The target was a bacteriocin immunity protein from Bacillota.

Target sequence: MTKYYLKMDNIMKNMFVVALNDELQAQSEQDECLEETKALLKKVSEYDLAQKRLQITAGEQRQIRKALNRLRSKYLAAGRYSDGIDKIIIQVAKLNTTRHMFW

Starting nanobody, numbered sequentially along the chain: QVQLVESGGGLVQPGRSLRLSCAASGYISVNLNIAWYRQAPGKQRELVASIDSNGRTNYADSVKGRFTISRDNGKNTVYLQMNSLKPEDTAVYYCNVIFSLYWGQGTQVTVSS

Co-folded model of the target and the binder:
């Protein structure tokens, strides 16, 4: 199973929790992904920033990107700037380059 | 659904104190960037105090020295201690996670003689 290591800060953690919680609220109890969303939200919410890096799978990366894009769309519909969300989406997408091991 | 629930408001005389509570439920811990806001009738909602996940705090100038934001991870709750209350502090007080577009019902604080 492919694993990524994401450098986390408090802004990123906060954004992930908001985005995943919004996704969870939009899912019905019959949604096949409901339990996966709950598990990922718990994992991110409980993550200790002192560790600096969050280990995620490719599947979890896709869930985070989906949730961030959903939150971005809601920001735009509410007339708010999305540049902070955009920066975080880019950081999550860059995990496919696997550069984090050279720190 | 995960929500932050505000409580602890009430009617108090000027100079008195109140402690507001912001309790988290569901899958969210309060070890996030949490802020208290207030909205007086006819005014825009304004930031009052914030606490980040590292414990760093910020305050609006109008409340510095009188209000203290704090967090109790064991109770999954963020507090706003409001001392030396003034009639100008009368408002509905809300707590929220930074970046969230969802607001709770808030808790009414009324400072009147």
């Amino acid at each position: 199973m492919t694993k990524y290591y994401l450098k986390m800060d408090n802004i990123m953690k906060n954004m992930f929790v908001v985005a995943l919680n919004d996704e969870l609220q939009a899912q019905s109890e019959q949604d096949e992904c409901l339990e996966e969303t709950k598990a990922l939200l718990k994992k991110v919410s409980e993550y200790d920033l002192a560790q600096k890096r969050l280990q995620i799978t490719a599947g979890e990366q896709r869930q985070i990107r989906k949730a961030l894009n959903r939150l971005r769309s809601k920001y735009l519909a509410a007339g708010r700037y999305s540049d902070g969300i955009d920066k975080i989406i880019i950081q999550v997408a860059k995990l496919n380059t696997t550069r984090h091991m050279f720190w | 659904q995960v929500q932050l629930v505000e409580s602890g408001g009430g009617l108090v005389q000027p100079g008195r104190s109140l402690r507001l509570s912001c309790a988290a439920s569901g899958y969210i811990s309060v070890n996030l960037n949490i802020a208290w806001y207030r909205q007086a009738p006819g005014k825009q909602r304004e930031l009052v105090a914030s606490i980040d996940s590292n414990g760093r705090t910020n305050y609006a100038d109008s409340v510095k020295g009188r209000f203290t934001i704090s967090r109790d991870n064991g109770k999954n709750t963020v507090y706003l201690q409001m001392n030396s209350l003034k009639p100008e502090d009368t408002a509905v007080y809300y707590c929220n996670v930074i970046f969230s577009l969802y607001w709770g019902q808030g808790t009414q604080v009324t400072v009147s003689s």

All structures and binding effects described here were predicted by computation, and none was measured in the laboratory.

In the first trial, Asn33His in the nanobody's CDR1 loop was predicted to be neutral relative to the starting design, which served as the reference. Asn33 had rested against the target's Asn14 and formed a backbone hydrogen bond with it. Histidine kept the bond but lost the packing, while the binder's Ser53 gained a backbone hydrogen bond to the target's Asn10. Main-chain bonds can survive a change of side chain, which may explain the tolerance. The reference was unchanged.

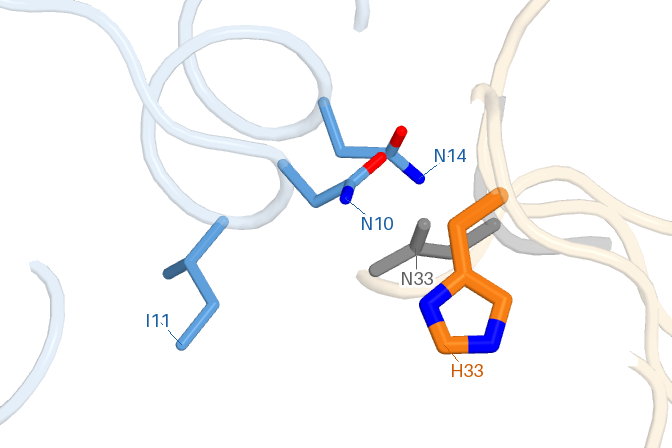
Asn33His is shown near the target's Asn10, Ile11 and Asn14, with the old side chain in gray, the new one in orange and the target's residues in blue. These views use one predicted model apiece and draw its polar contacts as dashes; the text goes by what most predictions agree on, which may be fewer bonds.

The second trial, Ser29Tyr+Tyr102Phe, gave a poorer predicted binder and was discarded. In the reference, Ser29 of CDR1 only grazed the target's Ser45, and Tyr102 of CDR3 formed hydrogen bonds with the target's Asp22 and Lys74. The variant could not be placed reliably on the target. Tyrosine may have been too bulky at position 29, and phenylalanine lacks the hydroxyl group for polar contacts at position 102, but the two effects could not be separated.

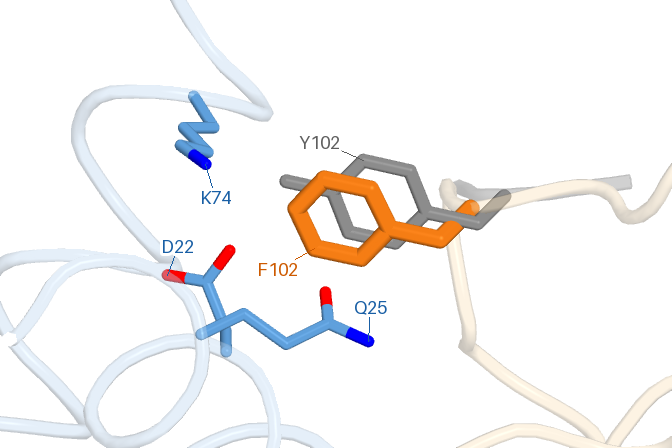
Tyr102Phe is shown with the target's Asp22, Gln25 and Lys74.

Ile98Gly, in CDR3, was predicted to weaken binding in the third trial and was not kept. Ile98 had formed a backbone hydrogen bond with the target's Asn14, whereas the glycine variant had no dependable binding pose. Glycine can in principle make the same bond, so the cause may have been the loop's shape: replacing a branched side chain with a hydrogen atom gives the main chain much more freedom.

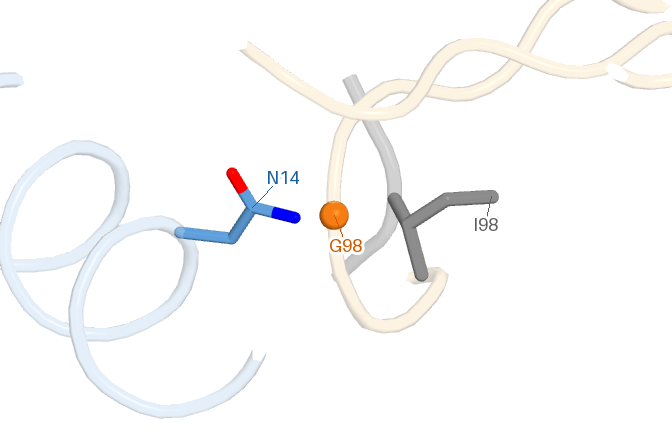
Ile98Gly is shown with the target's Asn14.

In the fourth trial, Asn33Asp scored level with the reference, which stayed in place. Aspartate, close to asparagine in shape but negatively charged, preserved the packing and backbone bond with the target's Asn14 and added a side-chain hydrogen bond to it. Meanwhile, the binder's Tyr27 lost its packing against the target's Leu24 and Leu41. The polar gain and the hydrophobic loss may have offset each other.

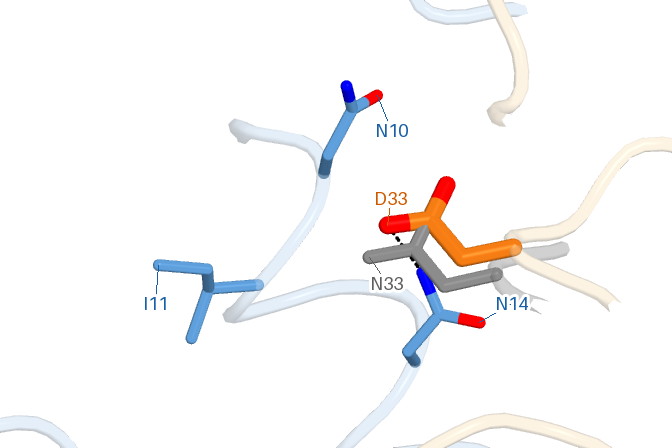
Asn33Asp is shown beside the target's Asn10, Ile11 and Asn14.

The fifth trial, Arg56Tyr in CDR2, was predicted to leave binding essentially unchanged and was not adopted. Neither side chain made lasting contact with the target, which probably explains why exchanging a positive charge for an aromatic ring mattered so little. A hydrogen bond appeared between the binder's Asn33 and the target's Asn10, without evident benefit.

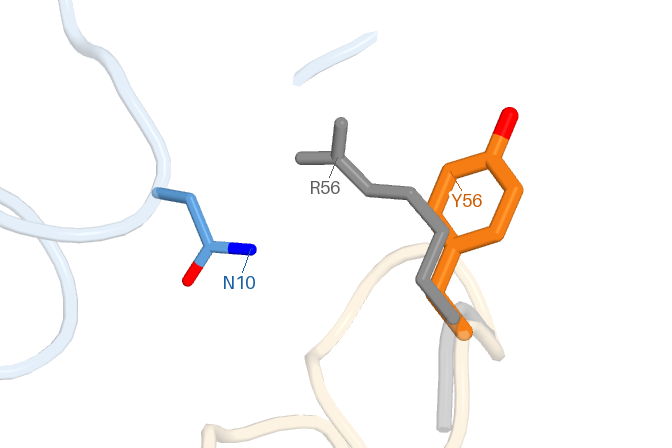
Arg56Tyr is shown with the target's Asn10.

Leu101Arg, in CDR3, scored far below the reference in the sixth trial and was rejected. Leu101 had nestled against the target's Lys74, Tyr75 and Arg80, where an aromatic ring and the hydrocarbon stems of the basic residues can offer a nonpolar surface. With arginine, no credible pose emerged. The mutation probably spoiled this hydrophobic fit, and the nearby positive charges may have added repulsion.

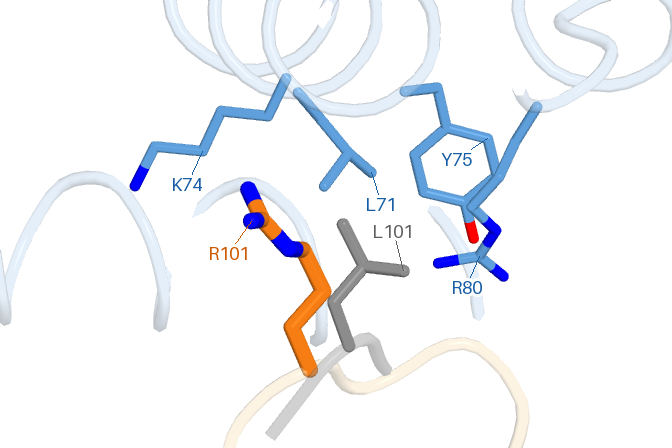
Leu101Arg is shown among the target's Leu71, Lys74, Tyr75 and Arg80.

In the seventh trial, Leu101Asn was a much poorer predicted binder and was also rejected. Again, a well-defined contact with the target's Lys74, Tyr75 and Arg80 gave way to an uncertain pose. Asparagine is uncharged and similar in size to leucine, so repulsion and excess length could not account for both results. The simplest shared explanation was that the site needed a hydrophobic side chain.

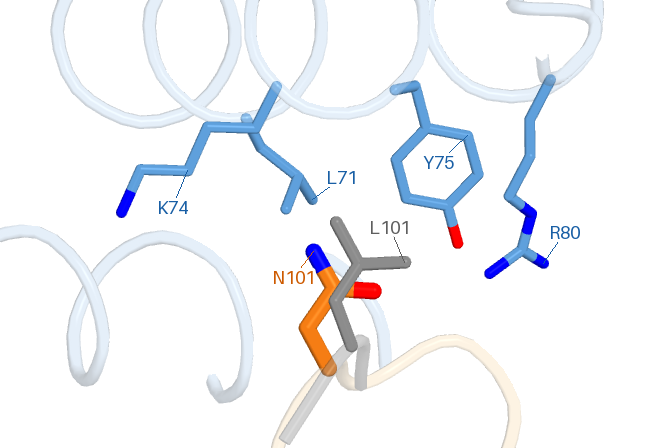
Leu101Asn, laid onto the earlier design's pose, is shown with the target's Leu71, Lys74, Tyr75 and Arg80.

The eighth trial, Leu32Ile+Asn33Asp in CDR1, outperformed the starting design in silico and became the reference. Leu32 had lain against the target's Lys13, Asn14 and Val17, whereas isoleucine, which branches closer to the backbone, touched Val17 and Ser45. Asp33 retained the earlier contacts with the target's Asn14 and accepted side-chain hydrogen bonds from both Asn10 and Asn14, whose amides suit a carboxylate.

More of the loop also engaged. The binder's Tyr27 formed a main-chain hydrogen bond with the target's Lys42, its Ile28 reached the target's Leu41, and its Ser29 met the target's Glu46, although its Tyr102 lost the bond to the target's Asp22. CDR1 appeared to have settled more closely against the helical surface. Because Asn33Asp alone had been predicted to be neutral, the gain presumably required Leu32Ile, either by itself or together with the aspartate.

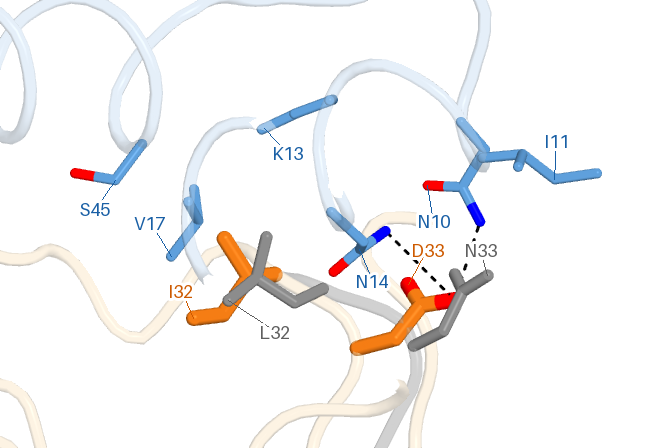
Leu32Ile+Asn33Asp is shown with the target's Asn10, Ile11, Lys13, Asn14, Val17 and Ser45.

Ile32Phe was predicted to be strongly deleterious in the ninth trial, and isoleucine was retained. Ile32 had fitted against the target's Val17 and Ser45, but the phenylalanine variant yielded no reliable pose. Both residues are hydrophobic, so the likely difficulty was shape, with a large, rigid ring occupying a space that had held leucine or isoleucine.

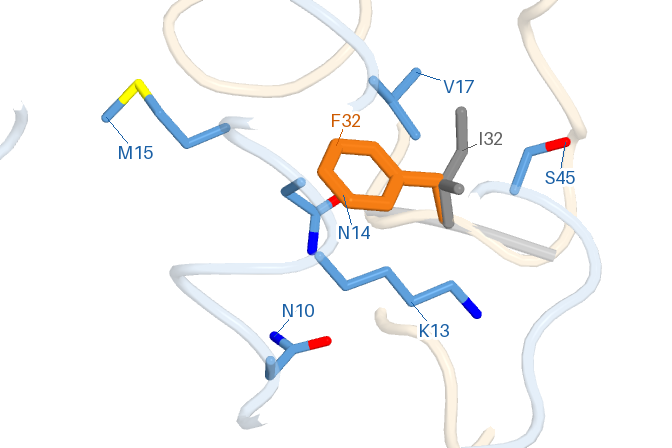
Ile32Phe, laid onto the earlier design's pose, is shown with target residues including Lys13, Asn14, Val17 and Ser45.

In the tenth trial, Tyr27Thr in CDR1 underperformed the reference in silico and was dropped. Tyrosine had spanned the target's Leu24, Lys38 and Leu41, with its main chain bonded to that of Lys42. Threonine kept only the contact with Leu41. The short side chain probably could not cover this largely nonpolar patch, and the loss of the main-chain bond suggested that the ring had also helped to position the loop.

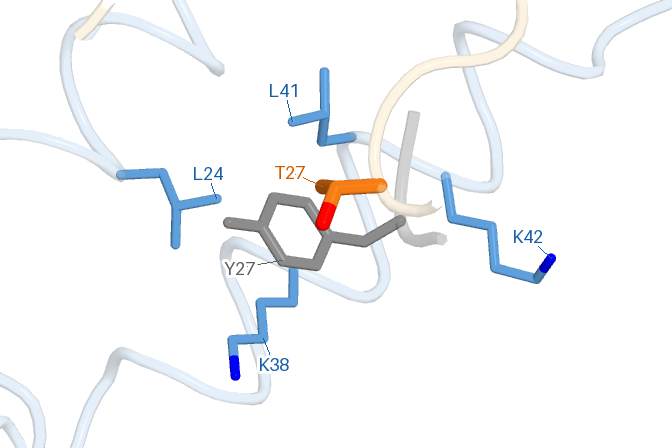
Tyr27Thr is shown with the target's Leu24, Lys38, Leu41 and Lys42.

The eleventh trial, Asn31Ser+Ile32Leu, was predicted to weaken binding and was not carried forward. Asn31 had formed a backbone hydrogen bond with the target's Lys13, which serine only brushed, and leucine resumed its original contacts with the target's Lys13, Asn14 and Val17. The binder's Tyr27, Ile28 and Ser29 lost their respective links to the target's Lys42 main chain, Leu41 and Ser45, while its Tyr102 regained bonds to the target's Asp22 and Lys74. This return toward the starting arrangement was consistent with isoleucine seating CDR1, although Asn31Ser may have contributed to the decline.

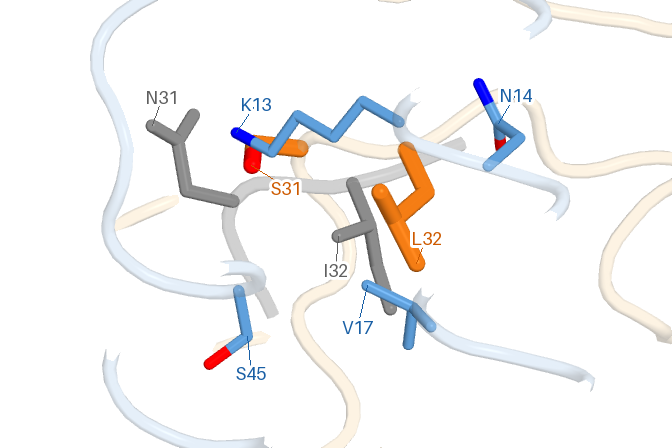
Asn31Ser+Ile32Leu is shown with the target's Lys13, Asn14, Val17 and Ser45.

Ile28Leu, in CDR1, scored about the same as the reference in the twelfth trial and did not replace it. Isoleucine had bridged the target's Val17 and Leu41, while leucine touched only Leu41. Keeping a hydrophobic side chain of the same size was apparently sufficient in this background.

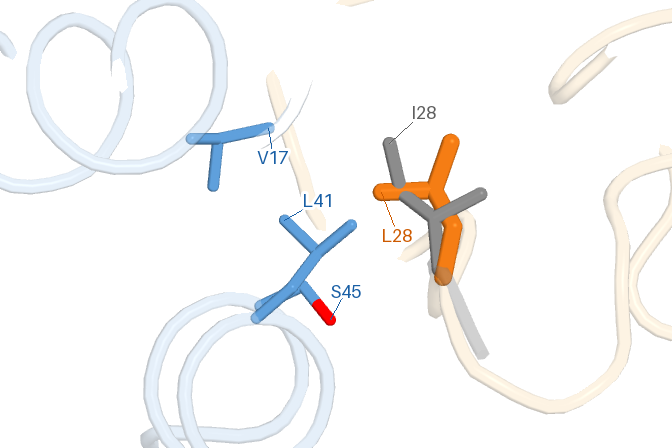
Ile28Leu is shown with the target's Val17, Leu41 and Ser45.

In the thirteenth trial, Asp52Thr in CDR2 was predicted to strengthen binding, and the variant became the reference. Neither residue made persistent contact with the target. Elsewhere, the binder's Ile98 recovered its backbone hydrogen bond to the target's Asn14, while its Asp33 lost the side-chain bond to that residue and its Ser53 lost a bond to the target's Asn10. These contacts did not clearly explain the gain. An indirect effect of removing a negative charge, perhaps on loop conformation, was possible.

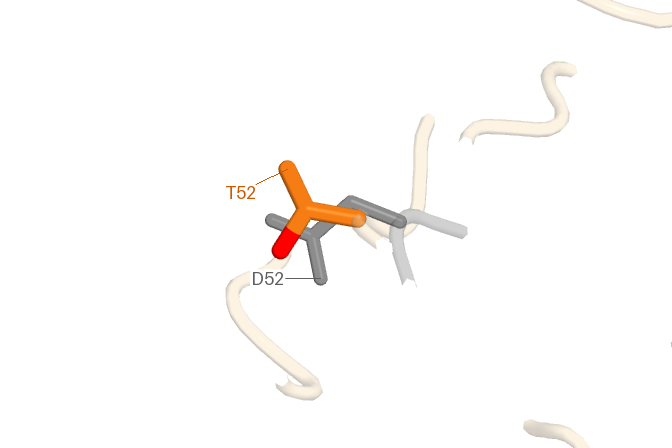
Asp52Thr is shown with no target residue close enough to be drawn.

The fourteenth trial, Ile98Pro, gave a poorer predicted binder and was set aside. The backbone hydrogen bond to the target's Asn14 disappeared, leaving proline in only marginal contact with the target's Asn14 and Val18. Proline lacks an amide hydrogen and restricts the main chain. Since flexible glycine had also scored below its reference, the position seemed to need a particular backbone geometry that isoleucine supported.

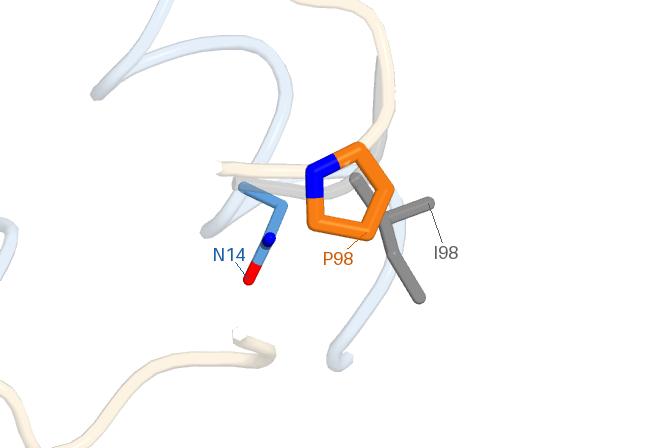
Ile98Pro is shown with the target's Asn14.

Gly55Asp+Ile98Pro scored below the reference in the fifteenth trial and was discarded. Position 55, in CDR2, had no stable contact with the target before or after the mutation. Proline again gave up the bond to the target's Asn14, and new packing between the binder's Ile32 and the target's Lys13 did not compensate. Ile98Pro alone could account for the decline, with no sign of rescue by Gly55Asp.

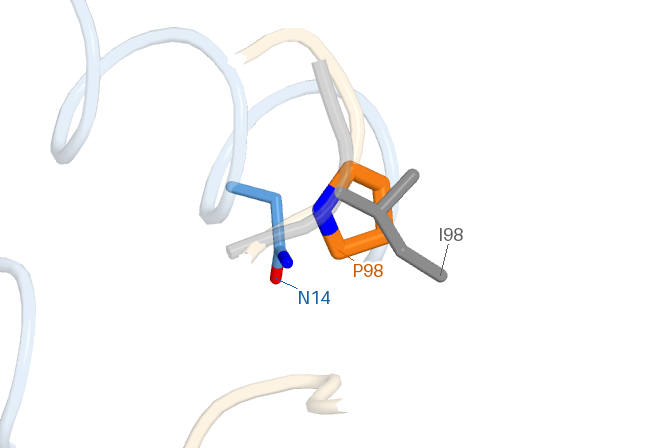
The Ile98Pro mutation of this pair is shown beside the target's Asn14.

In the sixteenth trial, Ile28Leu was predicted to be deleterious in the background containing Thr52, and it was not kept. Isoleucine now lay against the target's Val17, Asn21 and Leu41, whereas leucine again reached only Leu41, although the binder's Ser53 regained a hydrogen bond to the target's Asn10. The same mutation had earlier been predicted to be neutral. It may have cost more here because isoleucine had a broader contact to lose.

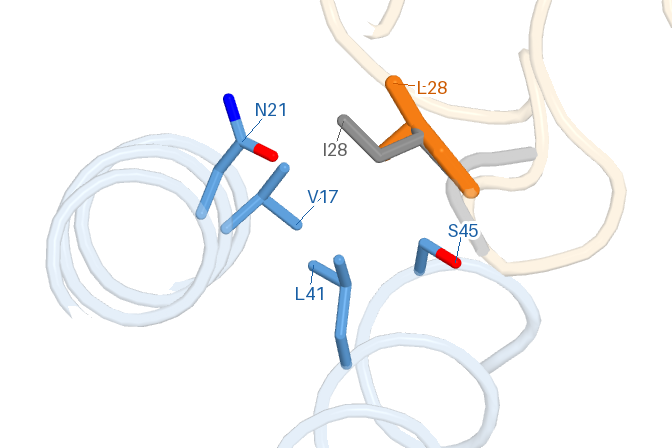
Ile28Leu is shown with the target's Val17, Asn21, Leu41 and Ser45.

The best design overall carried Leu32Ile+Asn33Asp+Asp52Thr. It was a far better predicted binder than the starting nanobody, although its interface was modelled with only moderate confidence.

Final nanobody: QVQLVESGGGLVQPGRSLRLSCAASGYISVNIDIAWYRQAPGKQRELVASITSNGRTNYADSVKGRFTISRDNGKNTVYLQMNSLKPEDTAVYYCNVIFSLYWGQGTQVTVSS

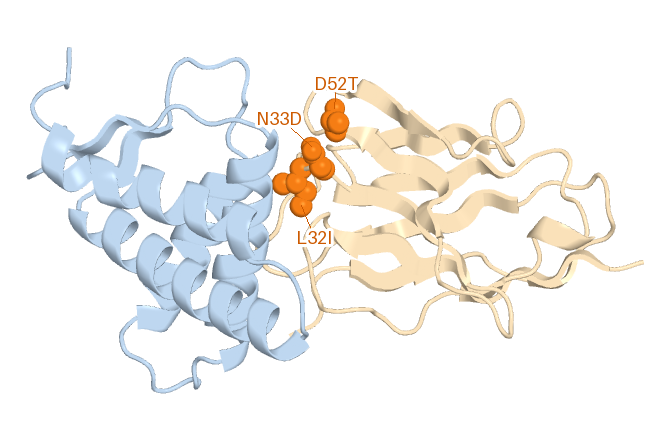
The whole final complex is shown with the target in pale blue, the binder in pale orange and the side chains that differ from the start as orange spheres.

Overall, the predictions favored a binder that engaged this mostly helical surface through CDR1 and CDR3. In CDR1, they favored a large aromatic residue at position 27 near the target's Lys38 and Lys42, and isoleucines at positions 28 and 32 against the target's Val17, Leu41 and Ser45. The binder's Ser29 and Asn31 supplied backbone hydrogen bonds to the target's Ser45 and Lys13, respectively. Position 33 tolerated several polar residues, with aspartate bonding to the target's Asn10 and Asn14 in the preferred design.

In CDR3, the predictions favored Ile98, with its backbone bond to the target's Asn14, and a hydrophobic leucine at position 101 against the target's Lys74, Tyr75 and Arg80. The binder's Phe99 covered the target's Ile11, Asn14 and Met15, and its Val97 and Ser100 met the target's Val18, but none of these was varied. Threonine was preferred to aspartate at position 52 despite making no steady contact. The predictions argued most strongly against a charged or polar residue at position 101 and a bulky ring at position 32, and they also disfavored a short side chain at position 27 and glycine or proline at position 98.